Substitutions in a nanobody against a RidA family protein

The target is a RidA family protein from Enterobacteriaceae.

Target sequence: MTREVLPAPLPDPAQPFSWITRGAGLLFTGHGPVRADGTLETGSSEKQIALTLSNLRDTLQAAGSNCDRVLQMTVWLCRVEDVPLLDRLYRQFFSAPWPNRATVIVERLVADGMNIEIAATALAGEQ

Starting nanobody, numbered sequentially along the chain: EVQLVESGGGLVQAGGSLRLSCAASGFTVSIGNMTWYRQAPGKEREWVAAIFFNGRTYYADSVKGRFTISRDNSKNTVYLQMNSLKPEDTAVYYCNVFAEDPDGLYANYWGQGTQVTVSS

A model of the two together, with the target as the first chain:
């Protein structure tokens, strides 16, 4: 099995990870509320969730895929009150039949002010 | 208020070409990521192509090499040039942008769609 790192429409991370990898016909990708210039959005949960979902979609599209090919995801939130907001915005990127999803509330994510992170597995493009 | 209006659809024989347009108002196409989707009868909506704010373009594998997305910032319009059309390309084509409105709320904006029919 060979891990392939794919380009993403964001600056490379400063930490040792890739935005998206491909293997075995699958895409593996993880996202937070990172702006196009690589800085972190720490404003309202609306902005953070919208940006994180947009980064997921944009990165999948850059890899020849899309949100409708997501099989599974995990969403980490710092605030339980953000769950209804997540679901309202989420419905703008996903529809039935829904991908598998786990939603978890955590005390903190890796950066101050960061309220959301998403990891997803998707089918790669048609090949 | 963001509005998107698609045009340019029609009936064409297999192997032919069409150029779709998506005229935007209330939104500047050069600052967002503009996307084409399509939906055939009885099927799920399918992503086709995207042009990002920085001018980069991306395509679904099923259309790569045959379709070209572009934009004209002076006309605030995005285009989809469709060449070597196949009957499988028959669908209603929609343009889309996910954008923040003036109240800070995020939503997907869709046009009404334009029908493309490719006869064999």
């Amino acid at each position: 099995m060979t891990r392939e790192v794919l380009p993403a429409p964001l600056p490379d991370p400063a930490q040792p990870f890739s935005w998206i990898t491909r293997g075995a016909g699958l895409l593996f990708t993880g996202h937070g509320p990172v702006r196009a210039d690589g800085t972190l959005e720490t404003g309202s949960s609306e902005k953070q969730i919208a940006l994180t979902l947009s980064n997921l979609r944009d990165t999948l599209q850059a890899a020849g895929s899309n949100c409708d090919r997501v099989l599974q995801m995990t969403v980490w939130l710092c605030r339980v009150e953000d769950v209804p907001l997540l679901d309202r915005l989420y419905r703008q990127f996903f529809s039935a039949p829904w991908p598998n999803r786990a939603t978890v509330i955590v005390e903190r994510l890796v950066a101050d002010g960061m309220n959301i992170e998403i990891a997803a597995t998707a089918l790669a493009g048609e090949q | 208020e963001v509005q998107l209006v698609e045009s340019g659809g029609g009936l064409v024989q297999a192997g032919g070409s069409l150029r779709l347009s998506c005229a935007a108002s209330g939104f500047t196409v050069s600052i967002g990521n503009m996307t084409w989707y399509r939906q055939a009868p009885g099927k799920e909506r399918e992503w086709v192509a995207a042009i990002f704010f920085n001018g980069r373009t991306y395509y679904a594998d099923s259309v790569k090499g045959r379709f070209t997305i572009s934009r004209d910032n002076s006309k605030n319009t995005v285009y989809l040039q469709m060449n070597s059309l196949k009957p499988e390309d028959t669908a209603v084509y929609y343009c889309n942008v996910f954008a923040e409105d003036p109240d800070g709320l995020y939503a997907n904006y869709w046009g009404q769609g334009t029908q493309v029919t490719v006869s064999s």

All structures here are predicted, and each effect on binding is a computed judgment from the modelled interface's score, not a measurement.

1. The first candidate has leucine in place of Tyr58, a CDR2 residue resting against the target's Gln61 and Ala62. It is inferior to the starting design by the score. Leucine keeps only Ala62, and the pose shifts: the binder's Trp47 loses target Gly64 and Asn66, and its Phe52 loses Asp58. Binder Phe98 gains Ser54, and Glu100 forms a salt bridge with target Lys47 but approaches the like-charged Glu41. Tyrosine probably helps set the docking angle.

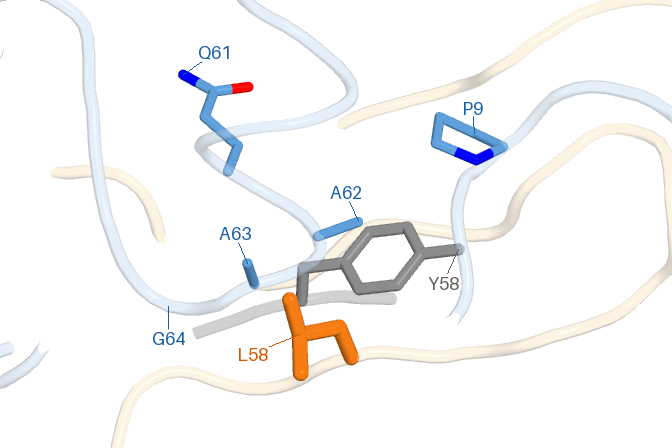
Leucine in place of Tyr58 near target Gln61 and Ala62, with the old side chain gray, the new one orange and target residues blue. Only one of the repeated predictions is pictured each time, with dashes for its possible hydrogen bonds; the description keeps to bonds found in a majority of the models.

2. Two CDR3 substitutions come together: leucine in place of Phe98, which contacts target Ala50, Gln92 and Phe93, and aspartate in place of Asn108, which hydrogen-bonds with target Gln92. By the score this is far inferior. No reliable complex emerges, and either the lost ring or the new charge could be responsible.

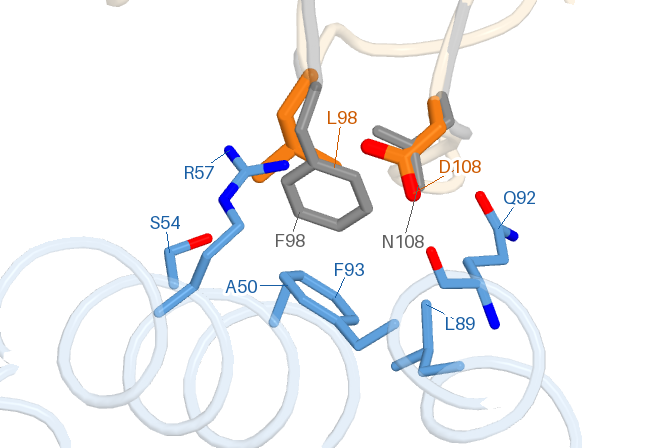
Leucine at 98 and aspartate at 108, overlaid on the earlier pose near target Ala50, Gln92 and Phe93.

3. Isoleucine goes in place of Phe98, the ring lying against target Ala50, Gln92 and Phe93. The candidate is far inferior by the score, and its placement is uncertain. Isoleucine is still hydrophobic, so the patch between these helices probably needs the reach and flat face of a ring.

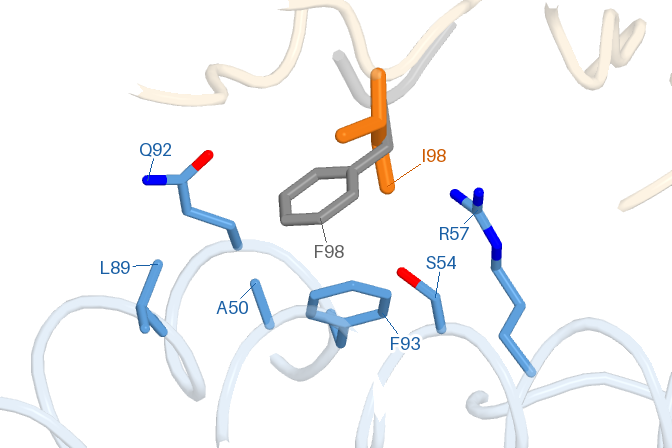
Isoleucine in place of Phe98, overlaid on the earlier pose near target Ala50, Gln92 and Phe93.

4. Next is glutamine in place of Tyr106 in CDR3. The tyrosine lies along target Glu46, Lys47 and Ala50, with backbone hydrogen bonds to Glu46 and Gln92. The score rates the result far inferior, and the binder finds no dependable pose. A flexible polar side chain presumably cannot cover this helix as a ring does.

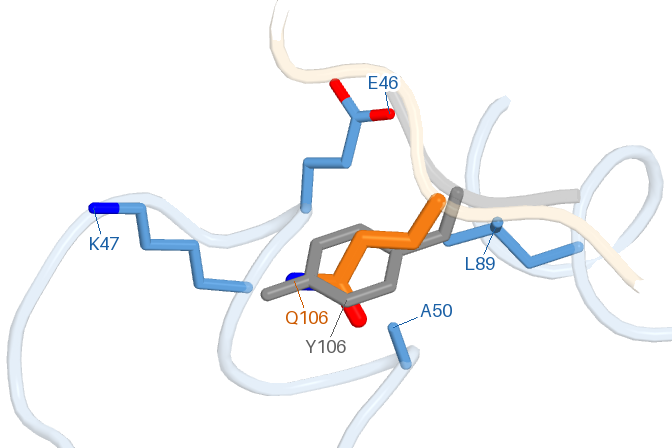
Glutamine in place of Tyr106, with target Glu46, Lys47 and Ala50.

5. This candidate carries asparagine in place of Phe52, a CDR2 residue touching target Pro9 and Asp58. It proves far inferior by the score. The docking is too uncertain to read, but aromatic rings pack well on proline, and a small amide is probably a poor replacement.

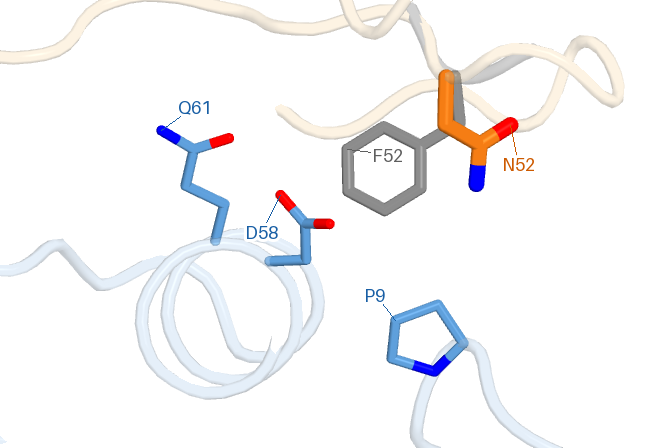
Asparagine in place of Phe52, overlaid on the earlier pose near target Pro9 and Asp58.

6. Serine goes in place of Ile31, a CDR1 residue with no consistent target contact, and phenylalanine in place of Tyr106, on target Glu46, Lys47 and Ala50. The pair is superior by the score and becomes the working design. Ser31 likewise makes no steady contact, while Phe106 keeps tyrosine's packing and backbone hydrogen bonds. The hydroxyl seems dispensable, but the contacts do not explain the gain or assign it to either substitution.

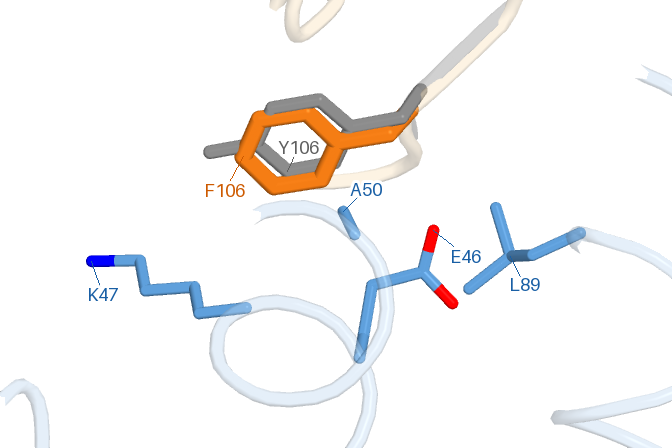
Phenylalanine in place of Tyr106, with target Glu46, Lys47 and Ala50.

7. Here leucine stands in place of Phe106, the ring on the target's Glu46 helix, and lysine in place of Ala107, which only grazes target Gln92. By the score, the candidate is far inferior to the working design. Leu106 merely brushes Ala50 and loses the backbone hydrogen bonds, while Lys107 hardly reaches Gln92. The missing ring is a plausible cause, though lysine may contribute.

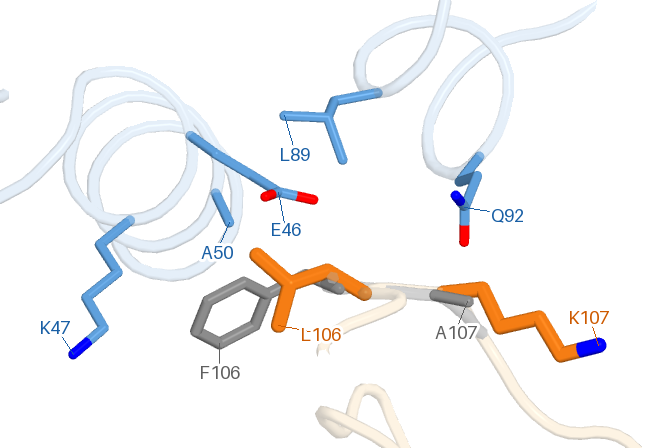
Leucine at 106 and lysine at 107, with target Glu46, Lys47, Ala50 and Gln92.

8. Glycine in place of Phe106 removes the side chain that meets target Glu46, Lys47 and Ala50. The outcome is far inferior by the score, with no trustworthy pose. Glycine can still make backbone hydrogen bonds, but it offers little packing surface and probably loosens the loop.

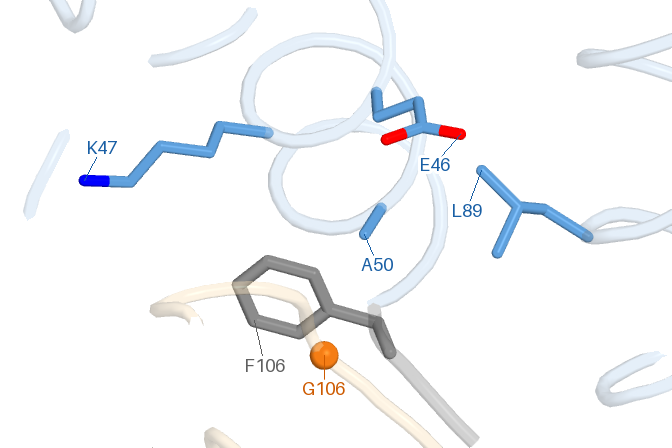
Glycine in place of Phe106, with target Glu46, Lys47 and Ala50.

9. With methionine in place of Phe106, a long, flexible side chain faces the same three target residues. This candidate is inferior by the score. Met106 holds only Ala50 and lacks the backbone hydrogen bonds, although binder Phe98 gains target Ser54 and binder Asn108 bonds to Arg57. A ring apparently both covers the helix and positions the CDR3 backbone.

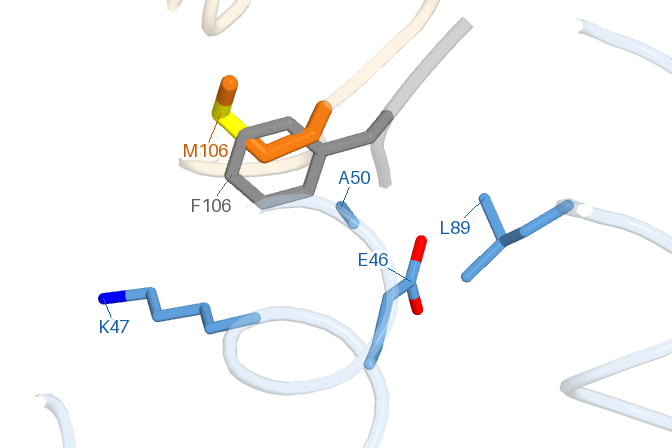
Methionine in place of Phe106, with target Glu46, Lys47 and Ala50.

10. Valine goes in place of Ala107, the CDR3 residue at the fringe of target Gln92. Superior by the score, this becomes the working design. Val107 now packs against Gln92. Its extra methyl groups likely close a small gap, and its branching may also steady the loop.

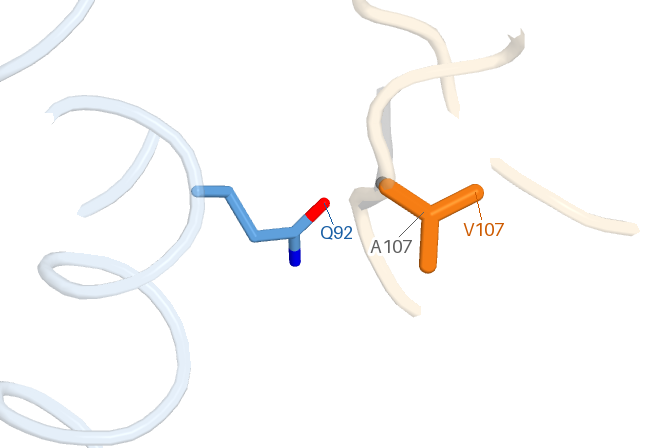
Valine in place of Ala107, with target Gln92.

11. Methionine is tried in place of Tyr58, which leans on target Gln61 and Ala62. The score marks it far inferior, and the complex is no longer confidently placed. As with leucine, hydrophobic bulk alone seems unable to do tyrosine's job.

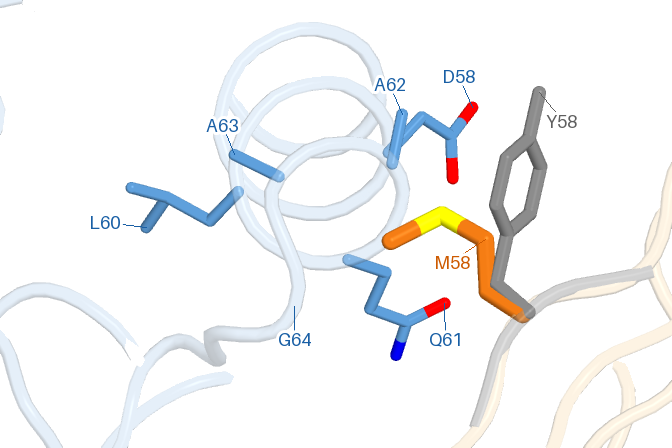
Methionine in place of Tyr58, overlaid on the earlier pose near target Gln61 and Ala62.

12. Phenylalanine in place of Tyr58 removes just the hydroxyl from the ring beside target Gln61 and Ala62. It is far inferior by the score. Phe58 keeps Ala62 but trades Gln61 for Pro9. Binder Trp47 loses target Ser65, while binder Tyr37 and Asn108 gain hydrogen bonds to Gln61 and Arg57, respectively. The hydroxyl evidently matters, though no hydrogen bond from it appears to explain why.

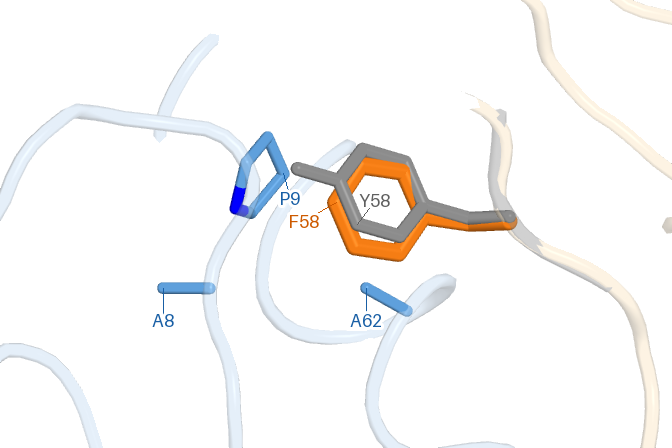
Phenylalanine in place of Tyr58, with the old binder overlaid on the new pose near target Pro9 and Ala62.

13. Tryptophan goes in place of Phe53, a CDR2 residue touching target Ala36. The two are about level by the score, so the working design keeps phenylalanine. Trp53 contacts the same alanine, suggesting room for a larger ring but nothing more for it to grip.

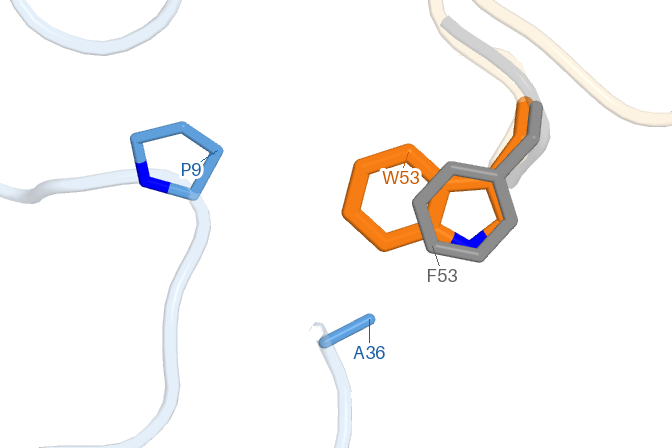
Tryptophan in place of Phe53, with target Pro9 and Ala36.

14. This candidate has glutamine in place of Leu105, which skims target Glu46 and Arg88, and phenylalanine in place of Val107, which rests on target Gln92. By the score it is far inferior. Gln105 meets Glu46 and Phe107 still contacts Gln92, but the binder's Trp47, Tyr58 and Asp61 lose packing with target Ser65, Gln61 and Glu126, respectively. The hydrogen bonds gained in candidate 12 reappear. Either substitution may have nudged the binder out of register.

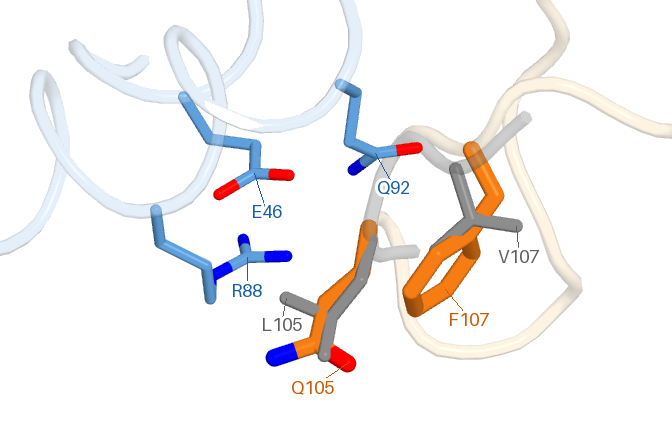
Glutamine at 105 and phenylalanine at 107, with target Glu46, Arg88 and Gln92.

15. Serine goes in place of Thr35, a CDR1 residue in marginal contact with target Gln61. The candidate is superior by the score and is carried forward. Ser35 touches Gln61 just as lightly, so the contacts do not account for the gain.

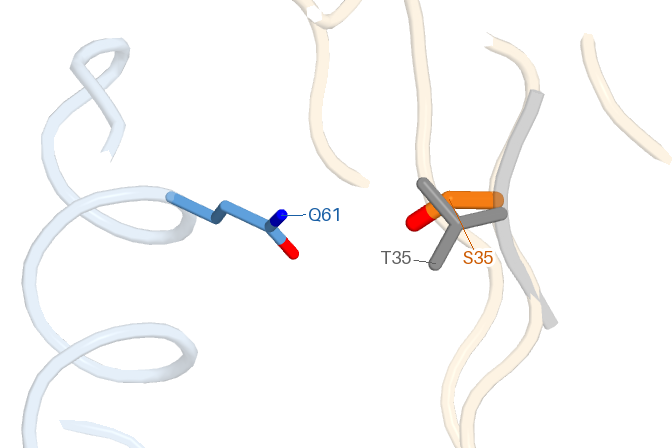
Serine in place of Thr35, with target Gln61.

The best design overall is candidate 15, carrying Ser31, Ser35, Phe106 and Val107. It is far superior to the start by the score, and its interface is confidently predicted.

Final sequence: EVQLVESGGGLVQAGGSLRLSCAASGFTVSSGNMSWYRQAPGKEREWVAAIFFNGRTYYADSVKGRFTISRDNSKNTVYLQMNSLKPEDTAVYYCNVFAEDPDGLFVNYWGQGTQVTVSS

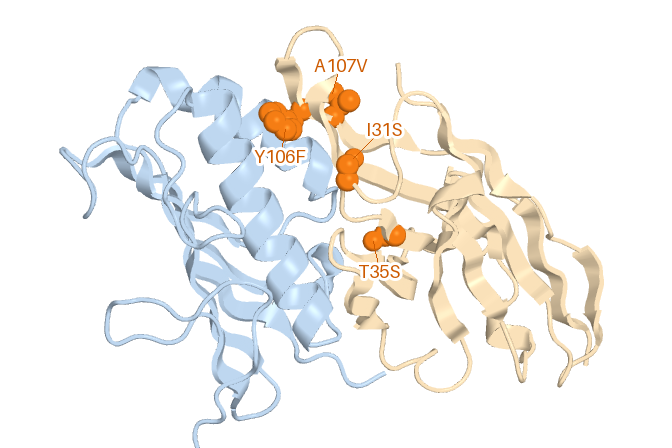
The final complex, with the target pale blue, the binder pale orange and the substituted side chains as orange spheres.

Against this target, the predictions favor a binder built around four aromatic side chains: Phe98 on target Ala50, Gln92 and Phe93; Phe106 along Glu46, Lys47 and Ala50; Phe52 on Pro9 and Asp58; and Tyr58, hydroxyl included, on Gln61 and Ala62. Around them, the binder's Asn33 and Asn108 hydrogen-bond to target Asp58 and Gln92, Trp47 covers Gln61 and Gly64 to Asn66, Leu105 meets Arg88, and Asp61 bonds to the Glu126 backbone.

The predictions also favor valine at binder position 107, although its Gln92 contact is not evident in the final model, and serine at 35. Position 53 accepts either phenylalanine or tryptophan, and Ser31 was never tested alone. They disfavor non-aromatic replacements at the four rings, and extra hydrogen bonds elsewhere do not appear to make up for lost packing.